# Redesigning a minibinder against the HTH gntR-type domain-containing protein from Rhodospirillales

Target sequence: MYADIPRLVFPTVLDASGGVPLRVQVREGLLAAIGDGRLPPESQLPTMRELAAHLSIDLNTVQRAYAELERLGAIETRRGRGSFVSSAPPLPDPDVRRAQTEACAAAAIAMARAQGLMPEDVARTMLEFLQGNQ

Starting binder sequence: PSEAALRAFERLIWRLFRDNAAEAREDFREFRRRRGDDDDDDPDDDALDDLFDSALYALFRLFRHLFSRRSQ

The two are predicted to dock like this:
Amino acid sequence: MYADIPRLVFPTVLDASGGVPLRVQVREGLLAAIGDGRLPPESQLPTMRELAAHLSIDLNTVQRAYAELERLGAIETRRGRGSFVSSAPPLPDPDVRRAQTEACAAAAIAMARAQGLMPEDVARTMLEFLQGNQ
Amino acid sequence: PSEAALRAFERLIWRLFRDNAAEAREDFREFRRRRGDDDDDDPDDDALDDLFDSALYALFRLFRHLFSRRSQ
Repeated sequence: MYADIPRLVFPTVLDASGGVPLRVQVREGLLAAIGDGRLPPESQLPTMRELAAHLSIDLNTVQRAYAELERLGAIETRRGRGSFVSSAPPLPDPDVRRAQTEACAAAAIAMARAQGLMPEDVARTMLEFLQGNQ
Repeated sequence: PSEAALRAFERLIWRLFRDNAAEAREDFREFRRRRGDDDDDDPDDDALDDLFDSALYALFRLFRHLFSRRSQ
């Protein structure tokens, strides 16, 4: 059950080459799965060692990600039983959601300009993809 | 798409991020300081970097999802 979490939550292999720390990838992958219901409330997570082994990453990386998830209230550690998705995971803070959206937009704009593209054309194309234009 | 095609696409996206993220990170820091931080003296760069890193990973997951939905 929790042995399948790496395939349910993460791509084939985590990759730090793009500058996103593996800790952030673990944290955000689990947060996304909790938020969209792939990991329902009260479900059990792998132990930190099991997840580190499955992802072939350092135990410290997973420990930091789990600690951050616990601080956010998304997971809880139950002594002798492991880590579990919170019974009532916190809803995303609207201000944090807006800041994240702004960060995504800034990143997309900068990358378009670096490739010699007009950000407006990229934005229009993204909207077409989302609307299923075709 | 095949697993090999998906893996190659993932590498392409990570390479794009690696080559461009430093400039994008600086633009994001400036945007945040101007839009939401007029009353703040000195925003925490570590917090802004963490937020930017989470956004990059969200973009990676979105691009991977869109690529995976292709009928070919």

No binder described here has been made or tested; the structures and the binding effects are all computed.

## Isoleucine 13 to phenylalanine, leucine 51 to arginine

What happens when binder helix 1 takes isoleucine 13 to phenylalanine and helix 2 takes leucine 51 to arginine? In the parent sequence, Ile13 has no steady target contact, while Leu51 packs against the target's Ala99 and Gln100.

Prediction: the modelled interface deteriorates sharply, and the parent sequence stays as it was. Phe13 now reaches the target's Met111, but Arg51 holds nothing steadily. A likely factor is the charge placed where a greasy side chain had packed, though the two swaps are not separated.

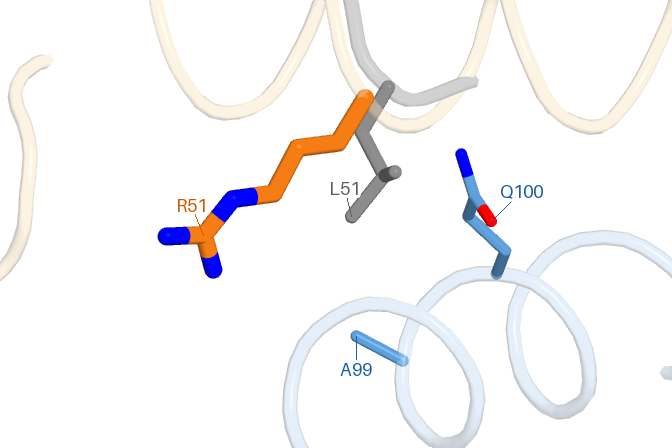
Leucine 51 to arginine beside the target's Ala99 and Gln100, with the old side chain gray, the new one orange and the target's residues blue. The close-ups each come from a single predicted structure, whose polar contacts are dashed; the text follows the consensus of the predictions, so the two can differ.

## Glutamate 10 to phenylalanine, phenylalanine 28 to methionine

Both swaps sit on helix 1. Glu10 only grazes the target's Pro11 and Thr12; Phe28 packs against Ala103 and Ala106 of the target. Can methionine stand in for that ring while position 10 turns greasy?

Prediction: this mutant is expected to bind far worse, so neither swap is kept. The model finds no reliable placement, leaving the new contacts unreadable. Losing the flat aromatic surface of Phe28 may contribute, but the pair cannot be untangled.

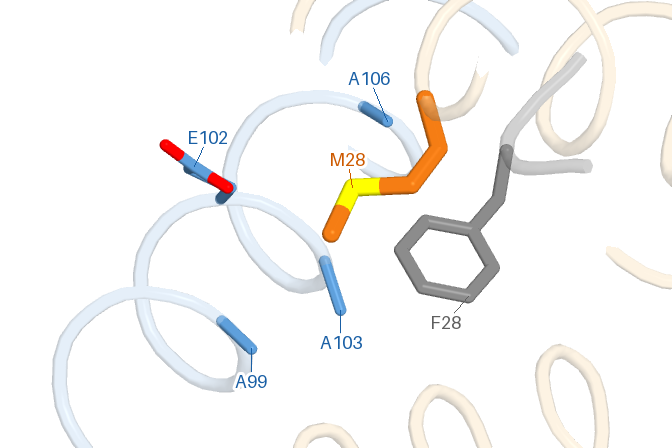
Phenylalanine 28 to methionine near the target's Glu102, Ala103 and Ala106.

## Aspartate 27 to asparagine, aspartate 50 to glutamate

How much do two small changes matter? On helix 1, aspartate 27 to asparagine removes a negative charge from a residue that lightly touches the target's Ala110. On helix 2, aspartate 50 to glutamate keeps the charge but lengthens a side chain that forms salt bridges with the target's Arg23 and Arg27.

Prediction: the modelled interface becomes far worse, and the parent sequence is unchanged. Its pose is too uncertain to show which contacts survive, so the contacts do not explain the size of the drop.

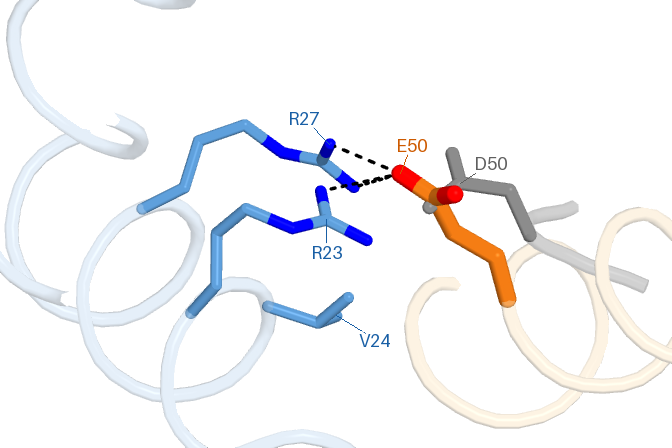
Aspartate 50 to glutamate facing the target's Arg23 and Arg27.

## Serine 54 to arginine, tyrosine 57 to threonine

These helix 2 residues are neighbors on the target's surface: Ser54 packs on Glu28, and Tyr57 on Gln25 and Glu28. What follows from a large, charged side chain at 54 and a small one at 57?

Prediction: binding is computed to be much worse, and both swaps are dropped. No trustworthy pose emerges. Threonine offers less surface than tyrosine for packing, which may be part of the cause; the share due to Arg54 is unknown.

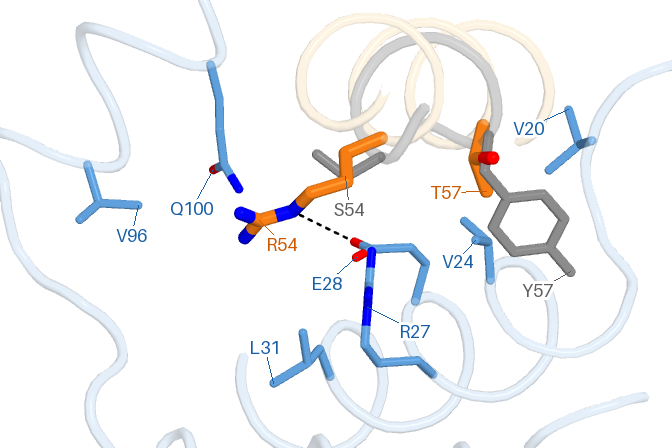
Serine 54 to arginine and tyrosine 57 to threonine near the target's Arg27, Glu28 and Gln100.

## Serine 54 to isoleucine, alanine 55 to methionine

Now serine 54 goes to isoleucine, and its helix 2 neighbor alanine 55 to methionine. Ser54 packs on the target's Glu28, and Ala55 on Ala103 and Cys104. Is there room for two bigger, greasier side chains?

Prediction: the mutant is predicted to bind far worse than the parent sequence, which carries on unaltered. Again the model gives no dependable arrangement to inspect. Added bulk at a close-packed spot is a plausible reason, but not one that the model can show.

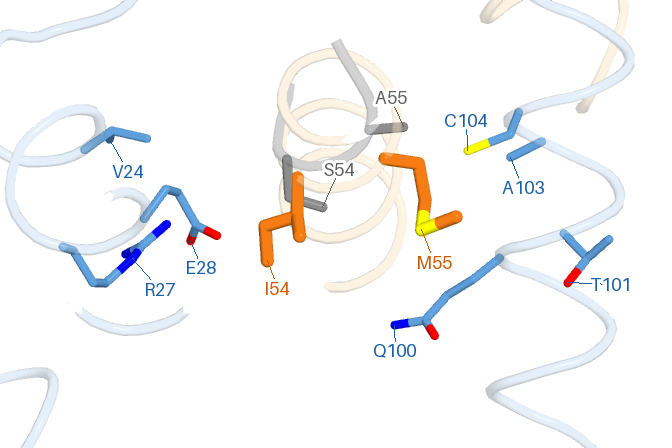
Serine 54 to isoleucine and alanine 55 to methionine near the target's Glu28, Ala103 and Cys104.

## Phenylalanine 31 to asparagine, leucine 51 to tryptophan

Phe31, on helix 1, packs on the target's Glu102. Leu51, on helix 2, packs on Ala99 and Gln100. What if the first becomes polar and the second much larger?

Prediction: the modelled interface deteriorates badly, and neither swap goes forward. The placement is too unsure for contacts to be read. Asparagine gives up greasy surface and tryptophan demands more space, so either could be responsible.

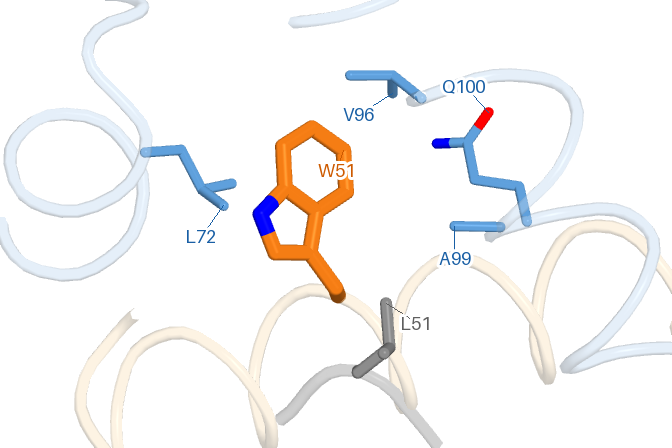
Leucine 51 to tryptophan near the target's Ala99 and Gln100.

## Arginine 32 to isoleucine, tyrosine 57 to isoleucine

Two isoleucines arrive together. Arg32, on helix 1, forms a salt bridge with the target's Glu102; Tyr57, on helix 2, packs on Gln25 and Glu28. Does greasy surface make up for a lost salt bridge and a lost ring?

Prediction: the modelled interface improves, and both swaps join the parent sequence. Ile57 keeps its two contacts and adds the target's Val20, while Ile32 lightly touches Ala106. Greasy contact with Val20 probably helps, though the swaps are not tested apart.

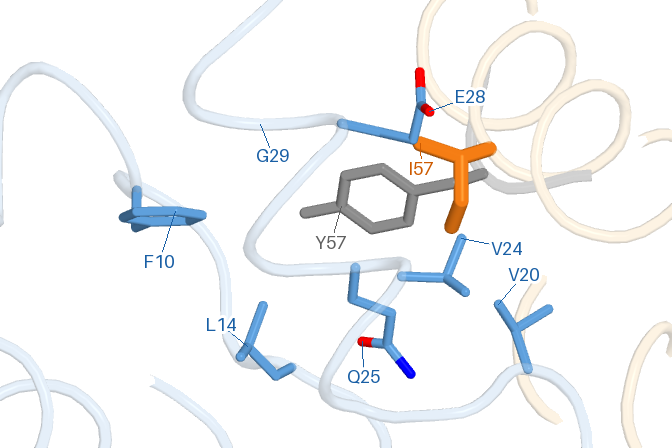
Tyrosine 57 to isoleucine near the target's Val20, Gln25 and Glu28.

## Alanine 55 to glycine, alanine 58 to arginine

On helix 2, Ala55 packs on the target's Ala103 and Cys104, while Ala58 only brushes Cys104. What does the interface make of removing one side chain and greatly extending the other?

Prediction: this mutant is expected to bind far worse, so the parent sequence stands. Yet Arg58 gains a salt bridge with the target's Glu28 and packs on Gln100. Gly55 keeps only faint contact, and several helix 1 contacts disappear. Glycine also makes helices less stable, a possible reason for the loss.

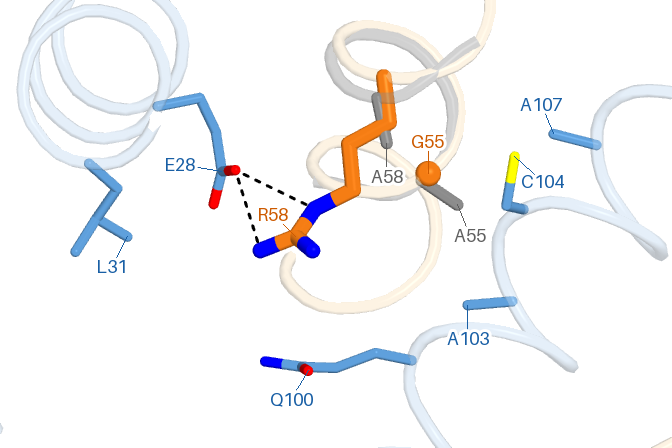
Alanine 55 to glycine and alanine 58 to arginine near the target's Glu28, Gln100, Ala103 and Cys104.

## Arginine 35 to alanine, aspartate 45 to glutamate

Arg35, on helix 1, forms a salt bridge with the target's Glu102. Asp45, on helix 2, has no steady target contact, and glutamate preserves its charge. How much rests on that one salt bridge?

Prediction: the modelled interface is far worse, and both swaps are set aside. Ala35 touches nothing steadily, and Glu45 is as idle as Asp45 was. The missing salt bridge is the likelier cause, although no mutant here tests it alone.

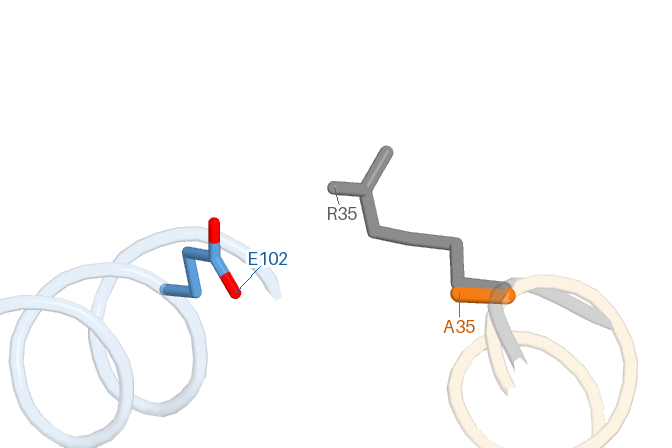
Arginine 35 to alanine beside the target's Glu102.

## Leucine 16 to threonine, alanine 21 to arginine

Both positions lie on helix 1 and have only light contacts: Leu16 with the target's Met111 and Gln115, Ala21 with Gly19 and Met111. Do more polar side chains suit them?

Prediction: this mutant is predicted to bind better, and both swaps enter the parent sequence. Thr16 packs on Gln115, and the side chain of Arg21 hydrogen-bonds to the backbone of the target's Gly19. Polar partners at this edge are a reasonable explanation, shared between the two swaps.

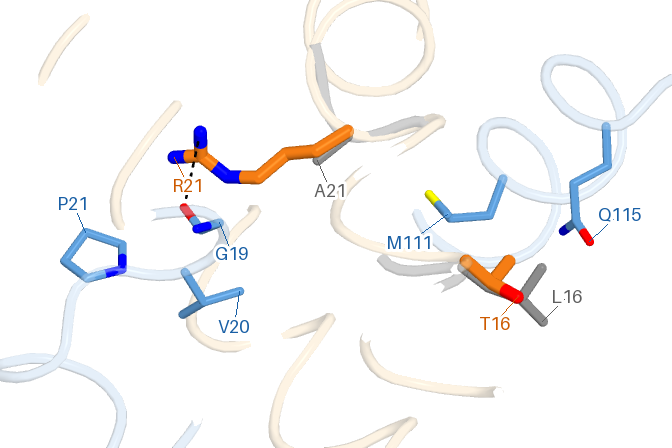
Leucine 16 to threonine and alanine 21 to arginine near the target's Gly19, Met111 and Gln115.

## Glutamate 30 to arginine, alanine 55 to glycine

Glycine returns at position 55, where alanine packs on the target's Ala103 and Cys104. This time it comes with a charge reversal on helix 1, at Glu30, which has no steady target contact. Does the different partner change the result?

Prediction: the modelled interface deteriorates, and the parent sequence is kept. Arg30 still finds no steady contact, and Gly55 only skims the target. Losing the small side chain of Ala55 may again weaken the packing, but Arg30 cannot be cleared.

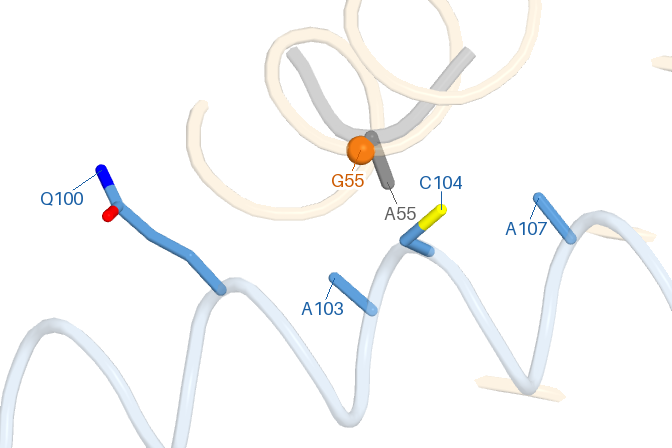
Alanine 55 to glycine near the target's Gln100, Ala103 and Cys104.

## Glutamate 3 to arginine, glutamine 72 to arginine

These swaps lie near the two ends of the binder, Glu3 on helix 1 and Gln72 in the closing loop. Neither has a steady target contact. Can added positive charge matter from there?

Prediction: binding is computed to be about the same, and the swaps are not carried forward. Neither arginine gains a steady contact, which fits the flat result.

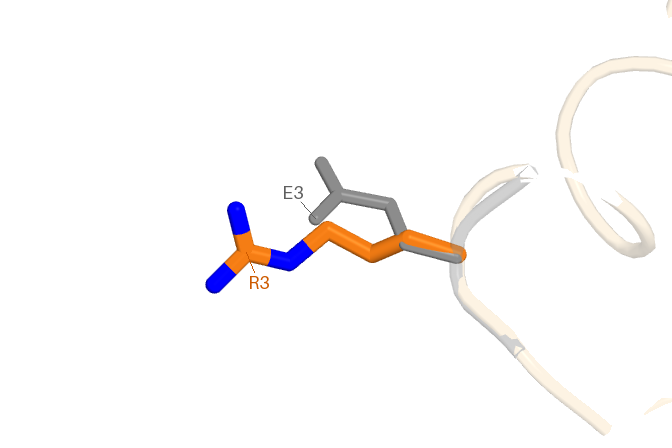
Glutamate 3 to arginine, with no target residue close enough to be drawn.

## Aspartate 53 to arginine, alanine 55 to leucine

On helix 2, Asp53 packs on the target's Val20, Pro21 and Val24, and Ala55 on Ala103 and Cys104. What comes of reversing a charge and enlarging a small side chain two residues away?

Prediction: the mutant is expected to bind far worse, and the parent sequence remains. The model cannot place it with confidence. Leucine may be too bulky for the space alanine fills, but Arg53 is an equally open suspect.

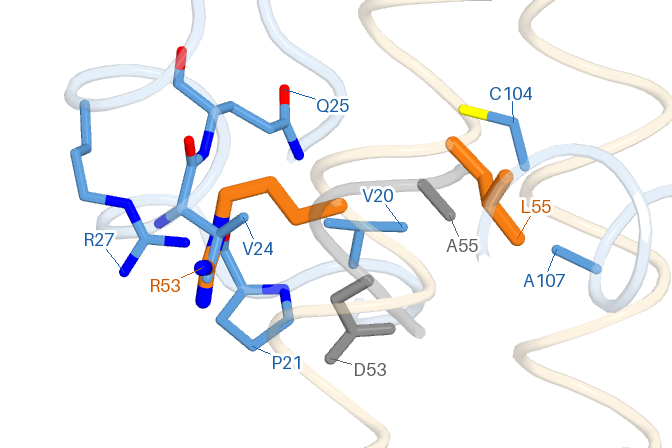
Aspartate 53 to arginine and alanine 55 to leucine, laid onto the earlier design's pose, near the target's Val20, Pro21, Val24 and Cys104.

## Phenylalanine 31 to isoleucine, alanine 58 to arginine

Arginine is back at position 58 on helix 2, where alanine barely meets the target's Cys104. On helix 1, phenylalanine 31, which packs on Ala106, goes to isoleucine. How does this pairing fare?

Prediction: the modelled interface improves, and both swaps are carried forward. Arg58 forms a salt bridge with the target's Glu28 and packs on Gln100 and Cys104; Ile31 packs on Ala106 and Ile109. Opposite charges at 58 and greasy contact at 31 both plausibly help.

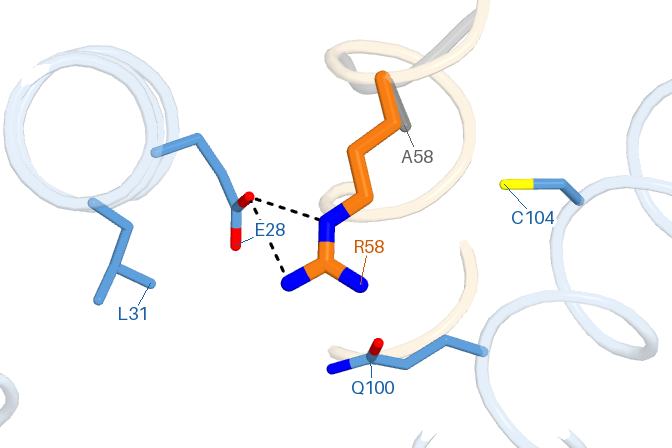
Alanine 58 to arginine near the target's Glu28, Gln100 and Cys104.

## Leucine 59 to phenylalanine, arginine 64 to glutamine

Both residues are on helix 2. Leu59 packs on the target's Cys104, Ala107 and Ala108, while Arg64 just reaches Thr12. Is a larger greasy side chain welcome at 59?

Prediction: this mutant is predicted to bind far worse, leaving the parent sequence in place. Phe59 keeps Cys104 and meets Met126, but gives up both alanines; Gln64 touches nothing steadily. The ring may be too large for the space leucine fills.

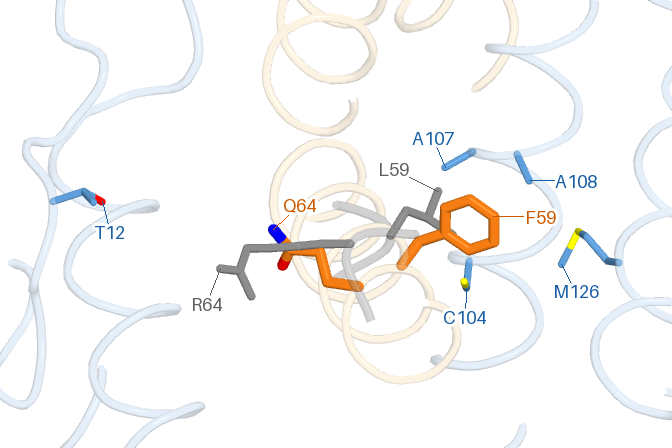
Leucine 59 to phenylalanine and arginine 64 to glutamine near the target's Thr12, Cys104, Ala107 and Met126.

## Phenylalanine 28 to leucine, phenylalanine 63 to tyrosine

Two aromatic residues change: Phe28 on helix 1, packed on the target's Ala103, Ala106 and Ala107, and Phe63 on helix 2, packed on Met126. Will a smaller greasy side chain and a more polar ring serve?

Prediction: the modelled interface deteriorates severely, and neither swap is kept. The binder shifts on the target. Leu28 loses Ala106 and Ala107, and Tyr63 loses Met126. Less aromatic surface at 28 and added polarity at 63 may both count.

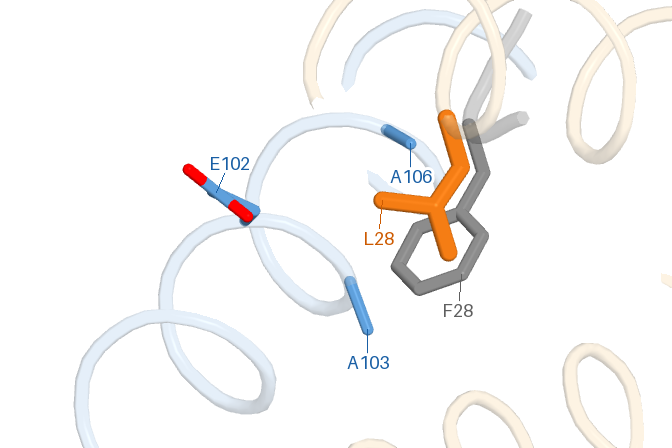
Phenylalanine 28 to leucine near the target's Glu102, Ala103 and Ala106, with the old binder laid onto the new pose.

## Tryptophan 14 to proline, aspartate 50 to glutamate

Trp14, on helix 1, packs on the target's Asp15, Val20 and Gln25. Asp50, on helix 2, forms salt bridges with Arg23 and Arg27. What do proline at 14 and a longer acid at 50 do?

Prediction: this mutant is expected to bind worse, and the parent sequence holds. Glu50 keeps both salt bridges but comes close to the target's like-charged Glu68. Pro14 barely touches Asp15. Losing the broad tryptophan surface is a likely contributor, as proline also disrupts helices.

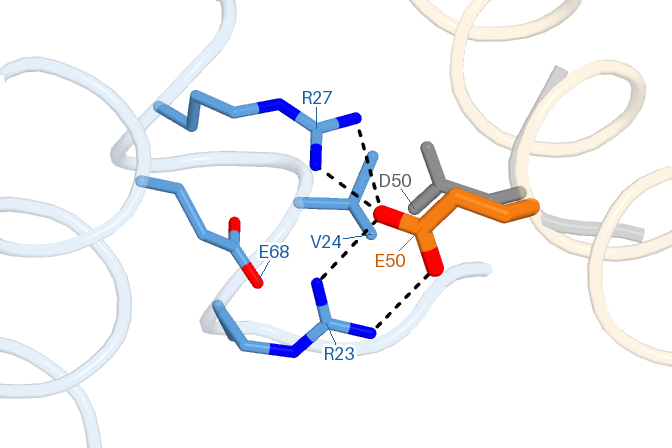
Aspartate 50 to glutamate near the target's Arg23, Arg27 and Glu68.

## Phenylalanine 28 to isoleucine, leucine 62 to tryptophan

Phe28 on helix 1 packs on the target's Ala103, Ala106 and Ala107; Leu62 on helix 2 barely meets Met126. Could a bigger contact at 62 offset a smaller one at 28?

Prediction: the modelled interface is far worse, and both swaps are rejected. Trp62 does pack on Met126 and Leu130, but the binder shifts, and Ile28 is left packing on Glu102 alone. The lost aromatic packing at 28 probably outweighs the gain.

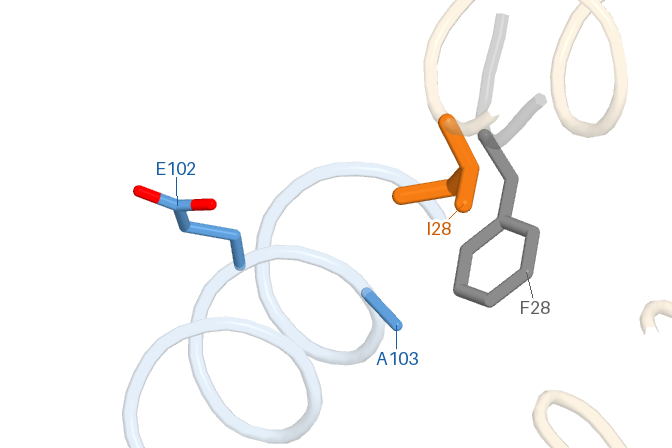
Phenylalanine 28 to isoleucine near the target's Glu102 and Ala103, with the old binder laid onto the new pose.

## The best design

The best design overall is the mutant that brought in Ile31 and Arg58. It also carries Ile32, Ile57, Thr16 and Arg21, and is predicted to bind far better than the starting binder.

Final binder sequence: PSEAALRAFERLIWRTFRDNRAEAREDFREIIRRRGDDDDDDPDDDALDDLFDSALIRLFRLFRHLFSRRSQ

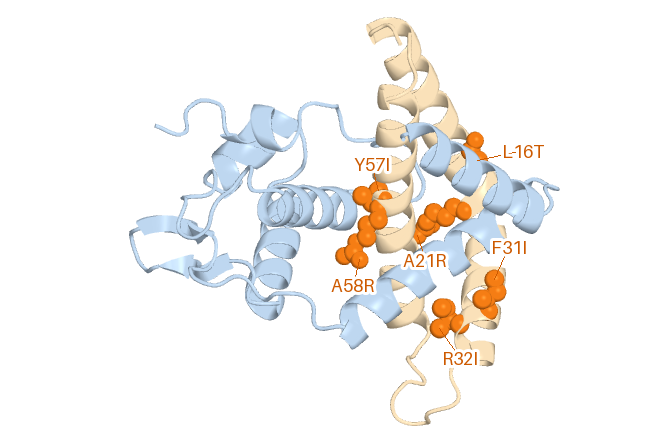
The whole final complex, with the target pale blue, the binder pale orange and the side chains that differ from the start shown as orange spheres.

## What this target wants from a binder

The predictions favor a greasy center with charged and polar contacts around it. On helix 1, they favor keeping phenylalanine at 28, against the target's Ala103, Ala106 and Ala107: methionine, leucine and isoleucine all fare far worse, though always alongside another swap. Isoleucine suits 31 and 32, near Ala106, while asparagine at 31 appears in a losing pair.

On helix 2, position 55 favors alanine. Glycine, methionine and leucine all appear only in losing mutants, which suggests a side chain that is small but not absent. Leucine looks best kept at 51 and 59, and isoleucine works at 57, by Val20.

Charges should answer the target's own. Asp50 faces Arg23 and Arg27, Arg35 faces Glu102, and Arg58 faces Glu28. Glutamate at 50 is no safe substitute in either pair that includes it. At the edge, Thr16 suits Gln115 and Arg21 suits the backbone of Gly19, while Trp14 is better not traded for proline.

What to avoid, then, is bulk or glycine at 55, loss of the ring at 28, and charge at 51. Because every mutant carries two swaps, these remain leanings, not isolated effects.